Client: The target is a DUF3592 domain-containing protein from Hyphomicrobiales.

Target sequence: MTMTRTATAPISPRRRQWRSYAACVVALGLLFLGRGAWDAVEATQFALHGIVTDARVVGITIVPEGRGRMGRYARVRYVVADGKPIIATTEDRVDNLKIGDALRVSYLSTDPESVRQAADAGTLGAWSWLTLGLGLVISLTGVLWLRRLRRQPI

Starting minibinder: SEEAEKIIEIIKLAAQLVITIAELDEEEEEEGGGHHHHEAEEKLREALSLLAKILELYADVAPP

Predicted complex (target, then binder):
């Protein structure tokens, strides 16, 4: 019988609720850190195994990305080191590119269909740094919250 | 630019979140006052509100 319990019930149920919220905050922070780590691994692959070449835009792919946003990606043609021509879609978004435009791209020697614009291929972008920073702040917030709740037993 | 303004706001809110959590830690040693439960709960609500605003702004500017 649960509906007769007053709002002044012992702190235990409210403390359990706050522990659940804090655990969710930690989990969310870890998800952000995981995404940022994945971005860092990918940037490292381009830094170690990226080969820069000249490419031409042969197509533009527009993908809905939610919240009314549209992502523009370029289909580019380039020749890899062994002479084979490849057409692939850039993994990074492009601005102001048209069909026929020339650009420099970086492709992975281990996976030549993985291609990015050369300017930023081996580096973490501002978004990846923000994601890592937020992941750290959110995780620390959740951990400190959980530790505070443990120190105040009721 | 709009993206830059949103990034700056995210950083500002994250700094406020850190300050809010630091204030919670300081209240731990002053638990004898009459404000300990209400003030702590208010700070926790503030932290959740700041986090929600951060996530909303992040979703507006981050690529999927």
């Amino acid at each position: 019988m649960t509906m007769t319990r007053t709002a002044t019930a012992p702190i235990s149920p409210r403390r359990r609720q706050w522990r659940s919220y804090a655990a969710c905050v930690v989990a969310l922070g870890l998800l952000f850190l995981g995404r940022g780590a994945w971005d860092a691994v990918e940037a490292t692959q381009f830094a170690l195994h990226g080969i820069v070449t000249d490419a031409r835009v042969v197509g533009i792919t527009i993908v809905p990305e939610g919240r009314g946003r549209m992502g523009r990606y370029a289909r580019v043609r380039y020749v890899v080191a062994d002479g084979k021509p490849i057409i692939a879609t850039t993994e990074d978004r492009v601005d102001n590119l048209k069909i026929g435009d020339a650009l420099r791209v970086s492709y992975l020697s281990t996976d030549p269909e993985s291609v990015r614009q050369a300017a930023d291929a081996g580096t973490l972008g501002a978004w990846s740094w923000l994601t890592l920073g937020l992941g750290l702040v959110i995780s620390l917030t959740g951990v400190l919250w959980l530790r505070r709740l443990r120190r105040q037993p009721i | 630019s709009e993206e830059a303004e949103k990034i700056i706001e995210i950083i500002k809110l994250a700094a406020q979140l850190v300050i809010t959590i630091a204030e919670l830690d300081e209240e731990e040693e002053e638990e004898g006052g009459g404000h300990h439960h209400h003030e702590a709960e208010e700070k926790l609500r503030e932290a959740l509100s700041l986090l929600a605003k951060i996530l909303e702004l992040y979703a507006d500017v981050a690529p999927p």

Consultant: Every structure and outcome here is computed, and none comes from a measurement.

Client: What do E56D and A59L do together?

Consultant: Predicted binding is improved, and this variant becomes the template. In the binder's second helix, Glu56 only grazes target Arg67, whereas the shorter Asp56 forms a salt bridge and a backbone hydrogen bond with it. Leu59 keeps alanine's contact with Arg67 and adds a backbone hydrogen bond to target Arg69. The whole pose also shifts, so neither substitution can take sole credit.

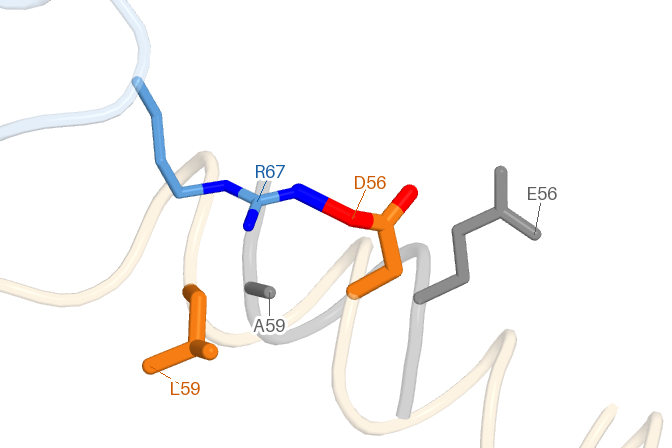
E56D and A59L beside Arg67, with old side chains in gray, new ones in orange and target residues in blue. The close-ups each come from a single predicted structure, whose polar contacts are dashed; some don't hold up in repeat predictions, and the text doesn't count them.

Client: What about P63N, in the binder's tail?

Consultant: Predicted affinity falls sharply. Pro63 rests against target Trp127, and its backbone hydrogen-bonds to target Arg35. With asparagine, the binder cannot be placed reliably. Proline probably supplies both a nonpolar surface and a stiff backbone.

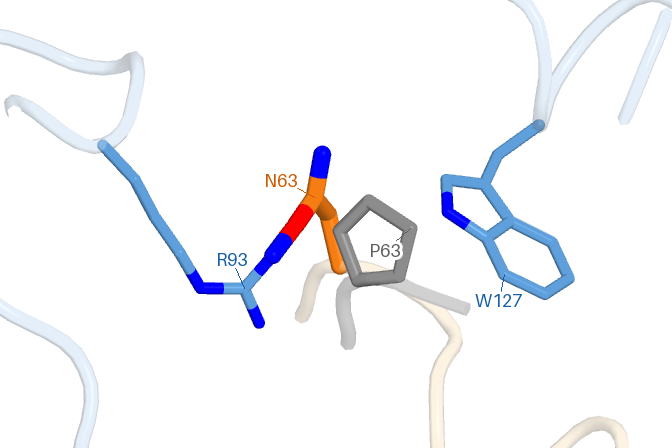
P63N with target Arg93 and Trp127.

Client: And E28Q, in the first helix?

Consultant: It scores above the template and replaces it. Glu28 forms a salt bridge with target Arg15 and touches Trp18 and Leu149, while neutral Gln28 keeps only Trp18. A neutral group may suit those hydrophobic neighbors better, but the contacts alone do not explain the gain.

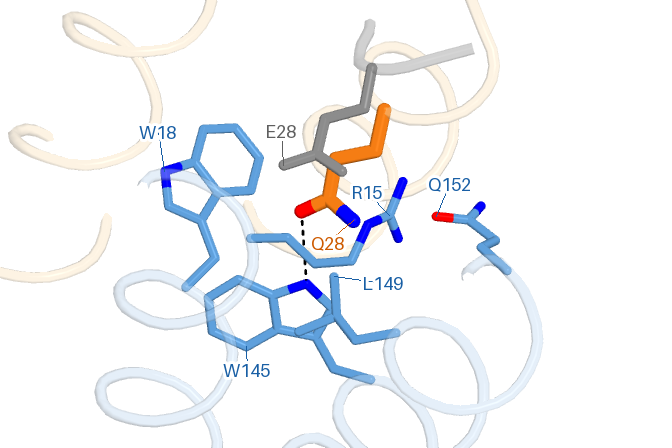
E28Q among target Arg15, Trp18, Trp145 and Leu149.

Client: How does L59I compare?

Consultant: Predicted binding is weaker. Isoleucine still meets target Arg67, but the backbone hydrogen bond to Arg69 disappears. Branching close to the backbone may disturb this end of the helix.

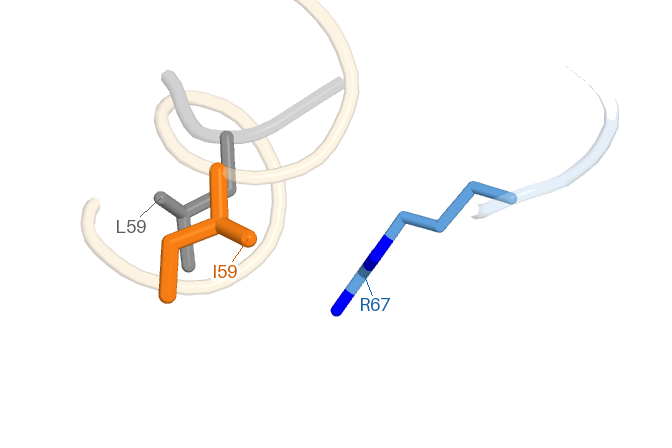
L59I next to target Arg67.

Client: What happens with L59E?

Consultant: It is expected to be a much weaker binder. Leucine's contacts with target Arg67 and Arg69 give way to an uncertain pose. An acid seems a natural partner for arginine, but this position may need nonpolar contact with the arginine's long stem.

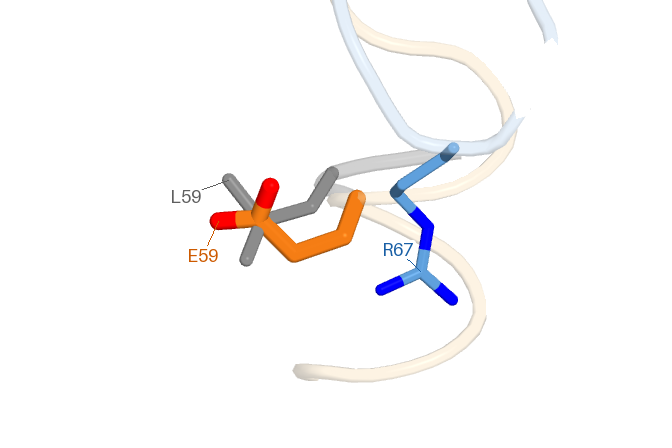
L59E alongside target Arg67.

Client: How about E3N with D56Y?

Consultant: Predicted binding is greatly reduced. Near the binder's N-terminus, Asn3 loses glutamate's faint contact with target Trp127. Tyr56 lies against target Arg67 and hydrogen-bonds to it, but cannot keep aspartate's salt bridge. Binder Ala62 also loses its bond to target Arg69. The missing charge is a plausible cause, though the substitutions are not separated.

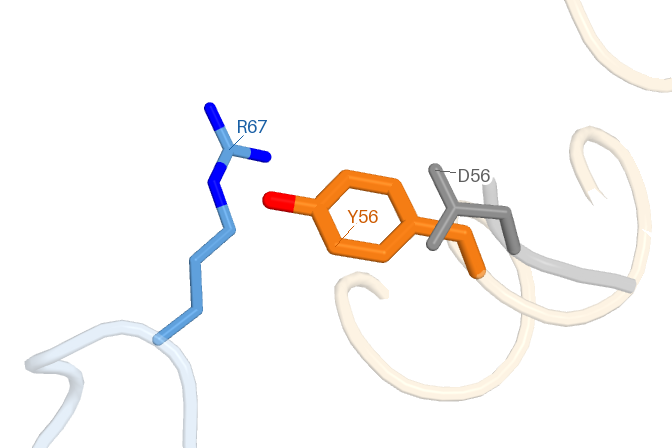
D56Y and target Arg67.

Client: What comes of L24I with P63W?

Consultant: The pair scores far below the template. In the first helix, Ile24 touches target Trp18 and Trp145 just as leucine does. Trp63 gives up proline's contacts with target Arg35 and Trp127, and its backbone bonds to Arg69 and Arg93 instead. The rearranged tail looks the likelier cause, although Ile24 may contribute.

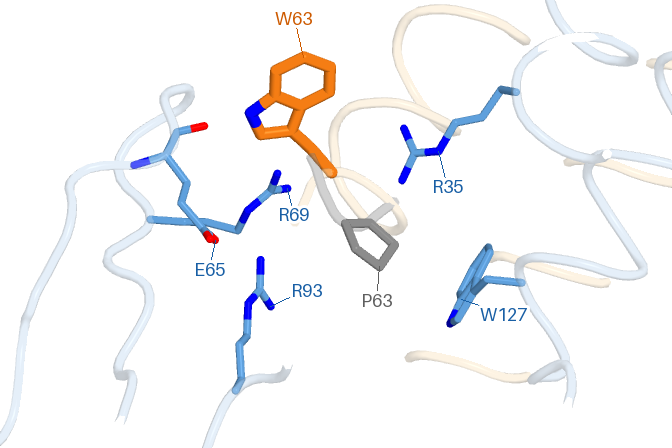
P63W amid target Arg35, Arg69, Arg93 and Trp127.

Client: And V18Q with L59K?

Consultant: Predicted affinity drops steeply, and no dependable pose emerges. In the template, Val18 of the first helix brushes target Val137 and Thr141, while Leu59 engages Arg67 and Arg69. Lysine would bring a positive charge near those arginines, and glutamine a polar group near a largely nonpolar patch. Either could matter.

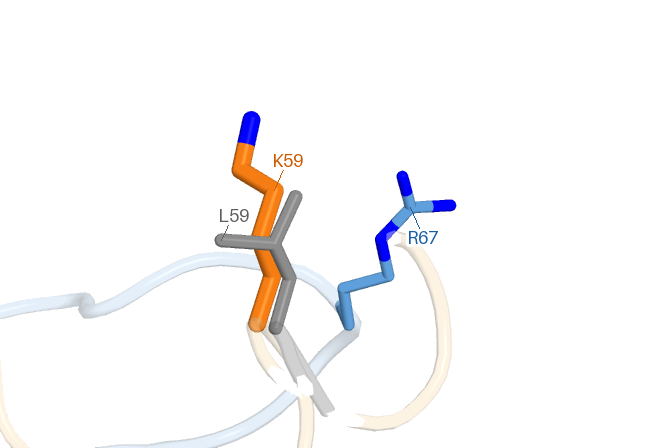
L59K near target Arg67.

Client: What do L44E and Y58L give?

Consultant: Predicted binding is far weaker, with the binder's placement left uncertain. Both sit in the second helix. Leu44 nestles among target Trp18, Tyr21 and Trp145, an aromatic cluster that should suit a charge poorly. Tyr58 contacts target Phe32 and hydrogen-bonds to Thr131, and leucine offers neither its ring nor its hydroxyl. The blame cannot be divided.

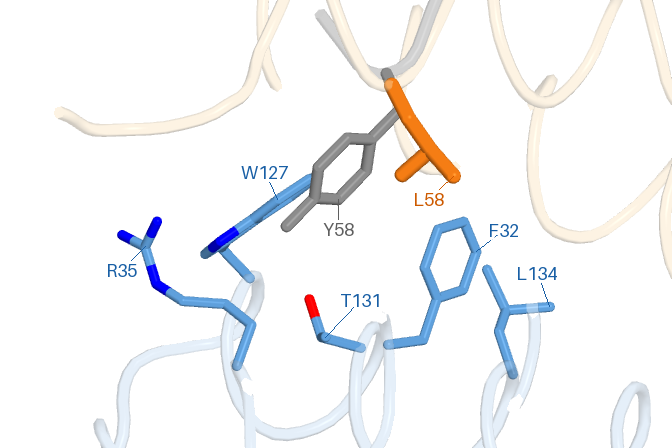
Y58L with target Phe32, Thr131 and Leu134.

Client: How does L59Y fare?

Consultant: It scores well below the template. No trustworthy pose replaces the one in which leucine meets target Arg67 and Arg69. Aromatic rings often stack against arginine, but this one may be too bulky here.

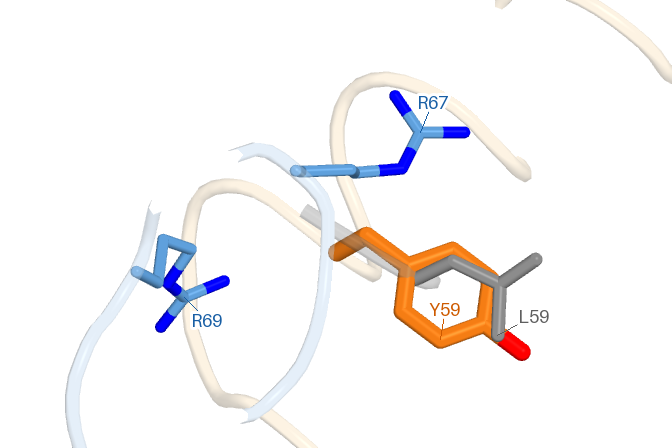
L59Y with target Arg67 and Arg69.

Client: What about L59W with P63M?

Consultant: Predicted binding is heavily reduced, and the complex is too uncertain to show new contacts. The pair removes both the leucine against target Arg67 and the proline against target Trp127. Both replacements are hydrophobic, which suggests that hydrophobicity alone is not enough at this end of the binder.

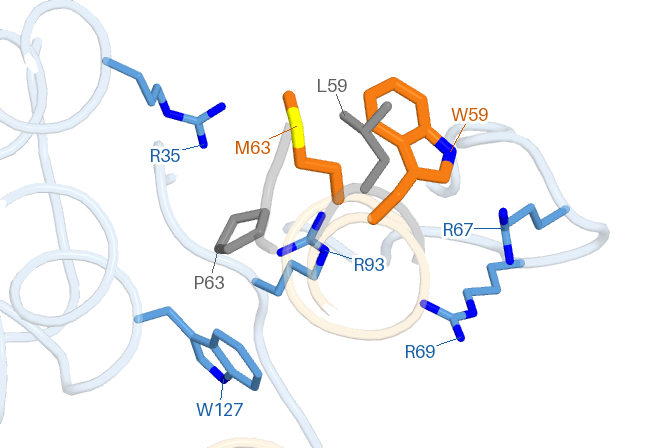
L59W and P63M with target Arg35, Arg67, Arg69 and Trp127.

Client: And V18A with L48I?

Consultant: Predicted affinity falls. Valine's light touch on target Val137 and Thr141 shrinks to Thr141 alone with alanine. In the second helix, Leu48 leans on target Tyr21, whereas Ile48 finds no lasting partner. Lost nonpolar contact at either site could account for the decline.

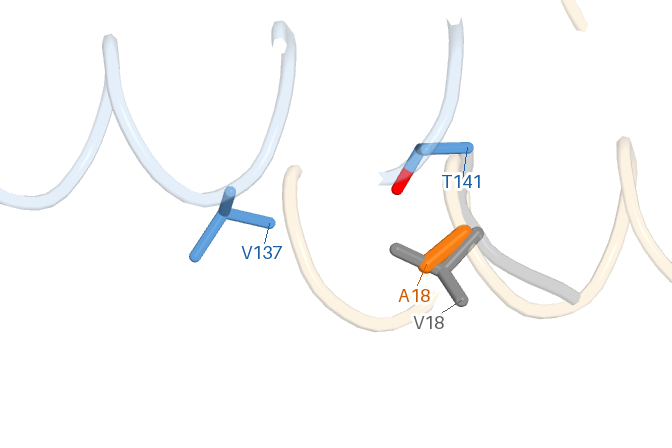
V18A opposite target Val137 and Thr141.

Client: What is the effect of E3Q with I54A?

Consultant: This variant is expected to be a far weaker binder, and its pose is unresolved. Glu3 only skims target Trp127, while Ile54 in the second helix sits against target Leu134. Trimming that hydrophobic side chain is the more obvious suspect, but it is not tested alone.

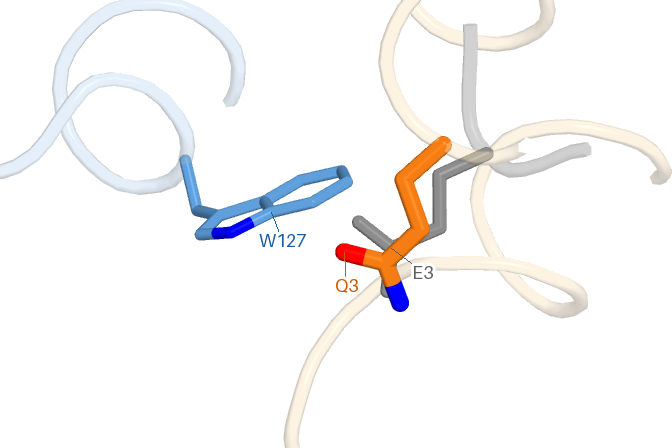
E3Q beside target Trp127.

Client: What does L59A do?

Consultant: Predicted binding is much weaker. Alanine scarcely reaches target Arg67, which leucine lies firmly against, and the backbone bond to Arg69 goes. Since this restores the starting residue while keeping Asp56, it shows that leucine itself matters in the template, probably through its size and shape.

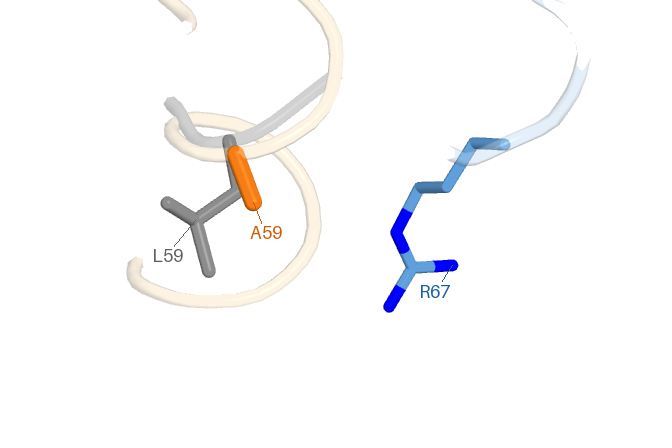
L59A facing target Arg67.

Client: How about A62Y, in the tail?

Consultant: Predicted affinity falls a long way. Ala62 hydrogen-bonds to target Arg69 through its backbone, and with tyrosine no credible pose is found. A large ring may leave the tail too little room to lie against the target.

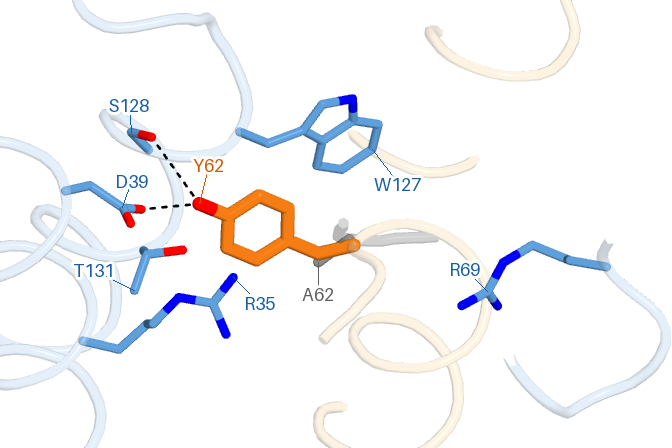
A62Y among target Arg35, Arg69, Trp127 and Thr131.

Client: And E3K with Q28D?

Consultant: The variant scores below the template. Lys3 makes fuller contact with target Trp127 than glutamate does, but brings its positive charge close to target Arg93. Asp28 loses glutamine's contact with target Trp18 and only just reaches Arg148. Repulsion, lost contact or both may be responsible.

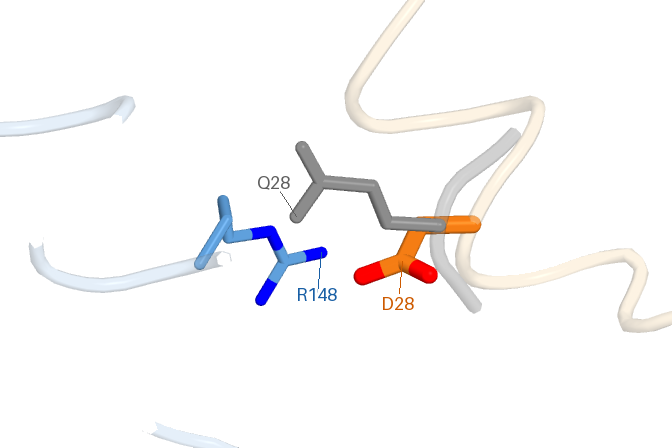
Q28D near target Arg148, with the old binder overlaid on the new pose.

Client: What happens with V18P?

Consultant: Predicted binding is stronger, making this the new template. Proline usually disrupts helices, and here it retains only valine's faint contact with target Thr141, so the local contacts do not explain the result. Elsewhere, binder His37 gains a hydrogen bond to target Arg14 and binder Tyr58 reaches target Leu134, while other contacts lapse. Proline may subtly reposition the helices.

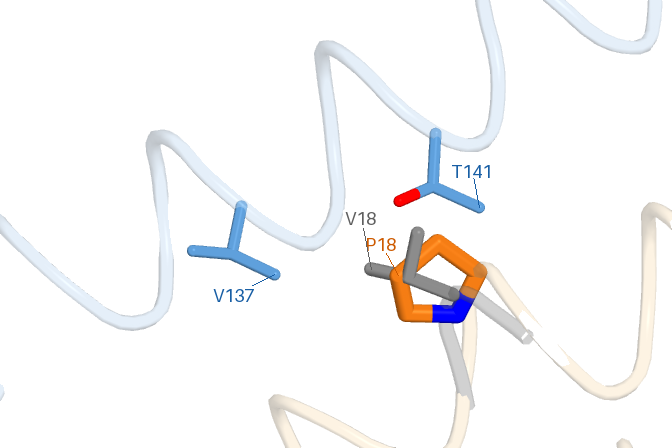
V18P with target Val137 and Thr141.

Client: How does Y58F compare?

Consultant: Predicted binding is reduced. Phenylalanine keeps tyrosine's contacts with target Phe32, Thr131 and Leu134, and adds Trp127, but it cannot hydrogen-bond to Thr131. That points to the hydroxyl as a useful polar anchor within a hydrophobic patch.

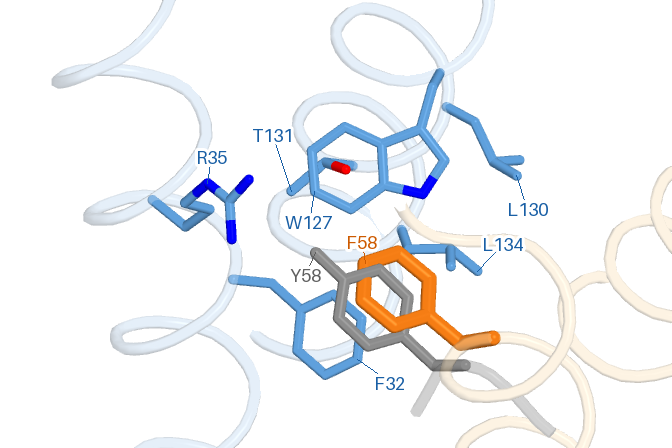
Y58F surrounded by target Phe32, Trp127, Thr131 and Leu134.

Client: What about D25I, in the first helix?

Consultant: Predicted affinity rises, and the substitution is kept. Asp25 forms a salt bridge with target Arg148. Ile25 gives that up, but stays against the arginine and also meets target Trp145. Binder Leu17 and Pro18 now settle against target Ile138 and Val137, respectively, and binder Gln28 hydrogen-bonds to Trp145, though binder Leu44 loses touch with it. Broader nonpolar contact seems to outweigh the charge pair.

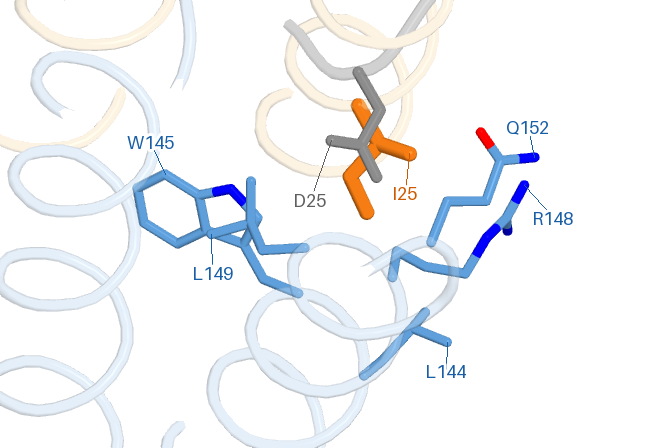
D25I beside target Leu144, Trp145, Arg148 and Leu149.

Client: Which design is best overall?

Consultant: The one carrying V18P, D25I, E28Q, E56D and A59L. It is expected to be a much stronger binder than the starting design, and its interface is modelled with confidence.

Final sequence: SEEAEKIIEIIKLAAQLPITIAELIEEQEEEGGGHHHHEAEEKLREALSLLAKILDLYLDVAPP

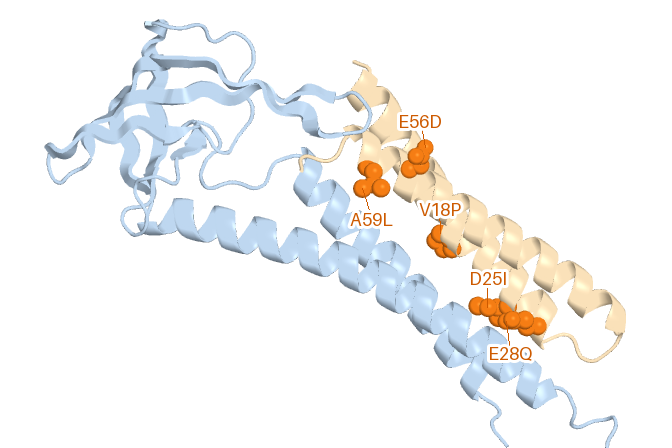
The final complex, with the target in pale blue, the binder in pale orange and side chains that differ from the start as orange spheres.

Client: So what does this target want from a binder?

Consultant: The predictions favor a long hydrophobic face with a few well-placed polar anchors. Binder Ile7, Ile10, Leu17, Pro18, Ile21, Leu51 and Ile54 cover the target helix from Trp127 to Trp145, while binder Leu24 and Leu44 meet target Trp18. Most of these roles rest on modelled contacts rather than single substitutions. Near target Trp18 and Trp145, uncharged Ile25 and Gln28 are preferred to the original acids, even at the cost of salt bridges. Proline is preferred to valine at binder position 18, for reasons that remain unclear.

At the other end, the favored binder offers Asp56 and Asp60 to target Arg67, a tyrosine at 58 whose hydroxyl reaches target Thr131, and specifically leucine at 59. Its tail keeps small Ala62 and rigid Pro63, with backbone bonds to target Arg69 and Arg35, respectively.

The predictions argue against smaller, aromatic, charged or beta-branched replacements for Leu59, against bulk at 62, and against losing Pro63 or the Tyr58 hydroxyl. Less certainly, because the evidence comes from paired substitutions, they also discourage a charge at 44, a smaller side chain at 54 and removing the acid at 56.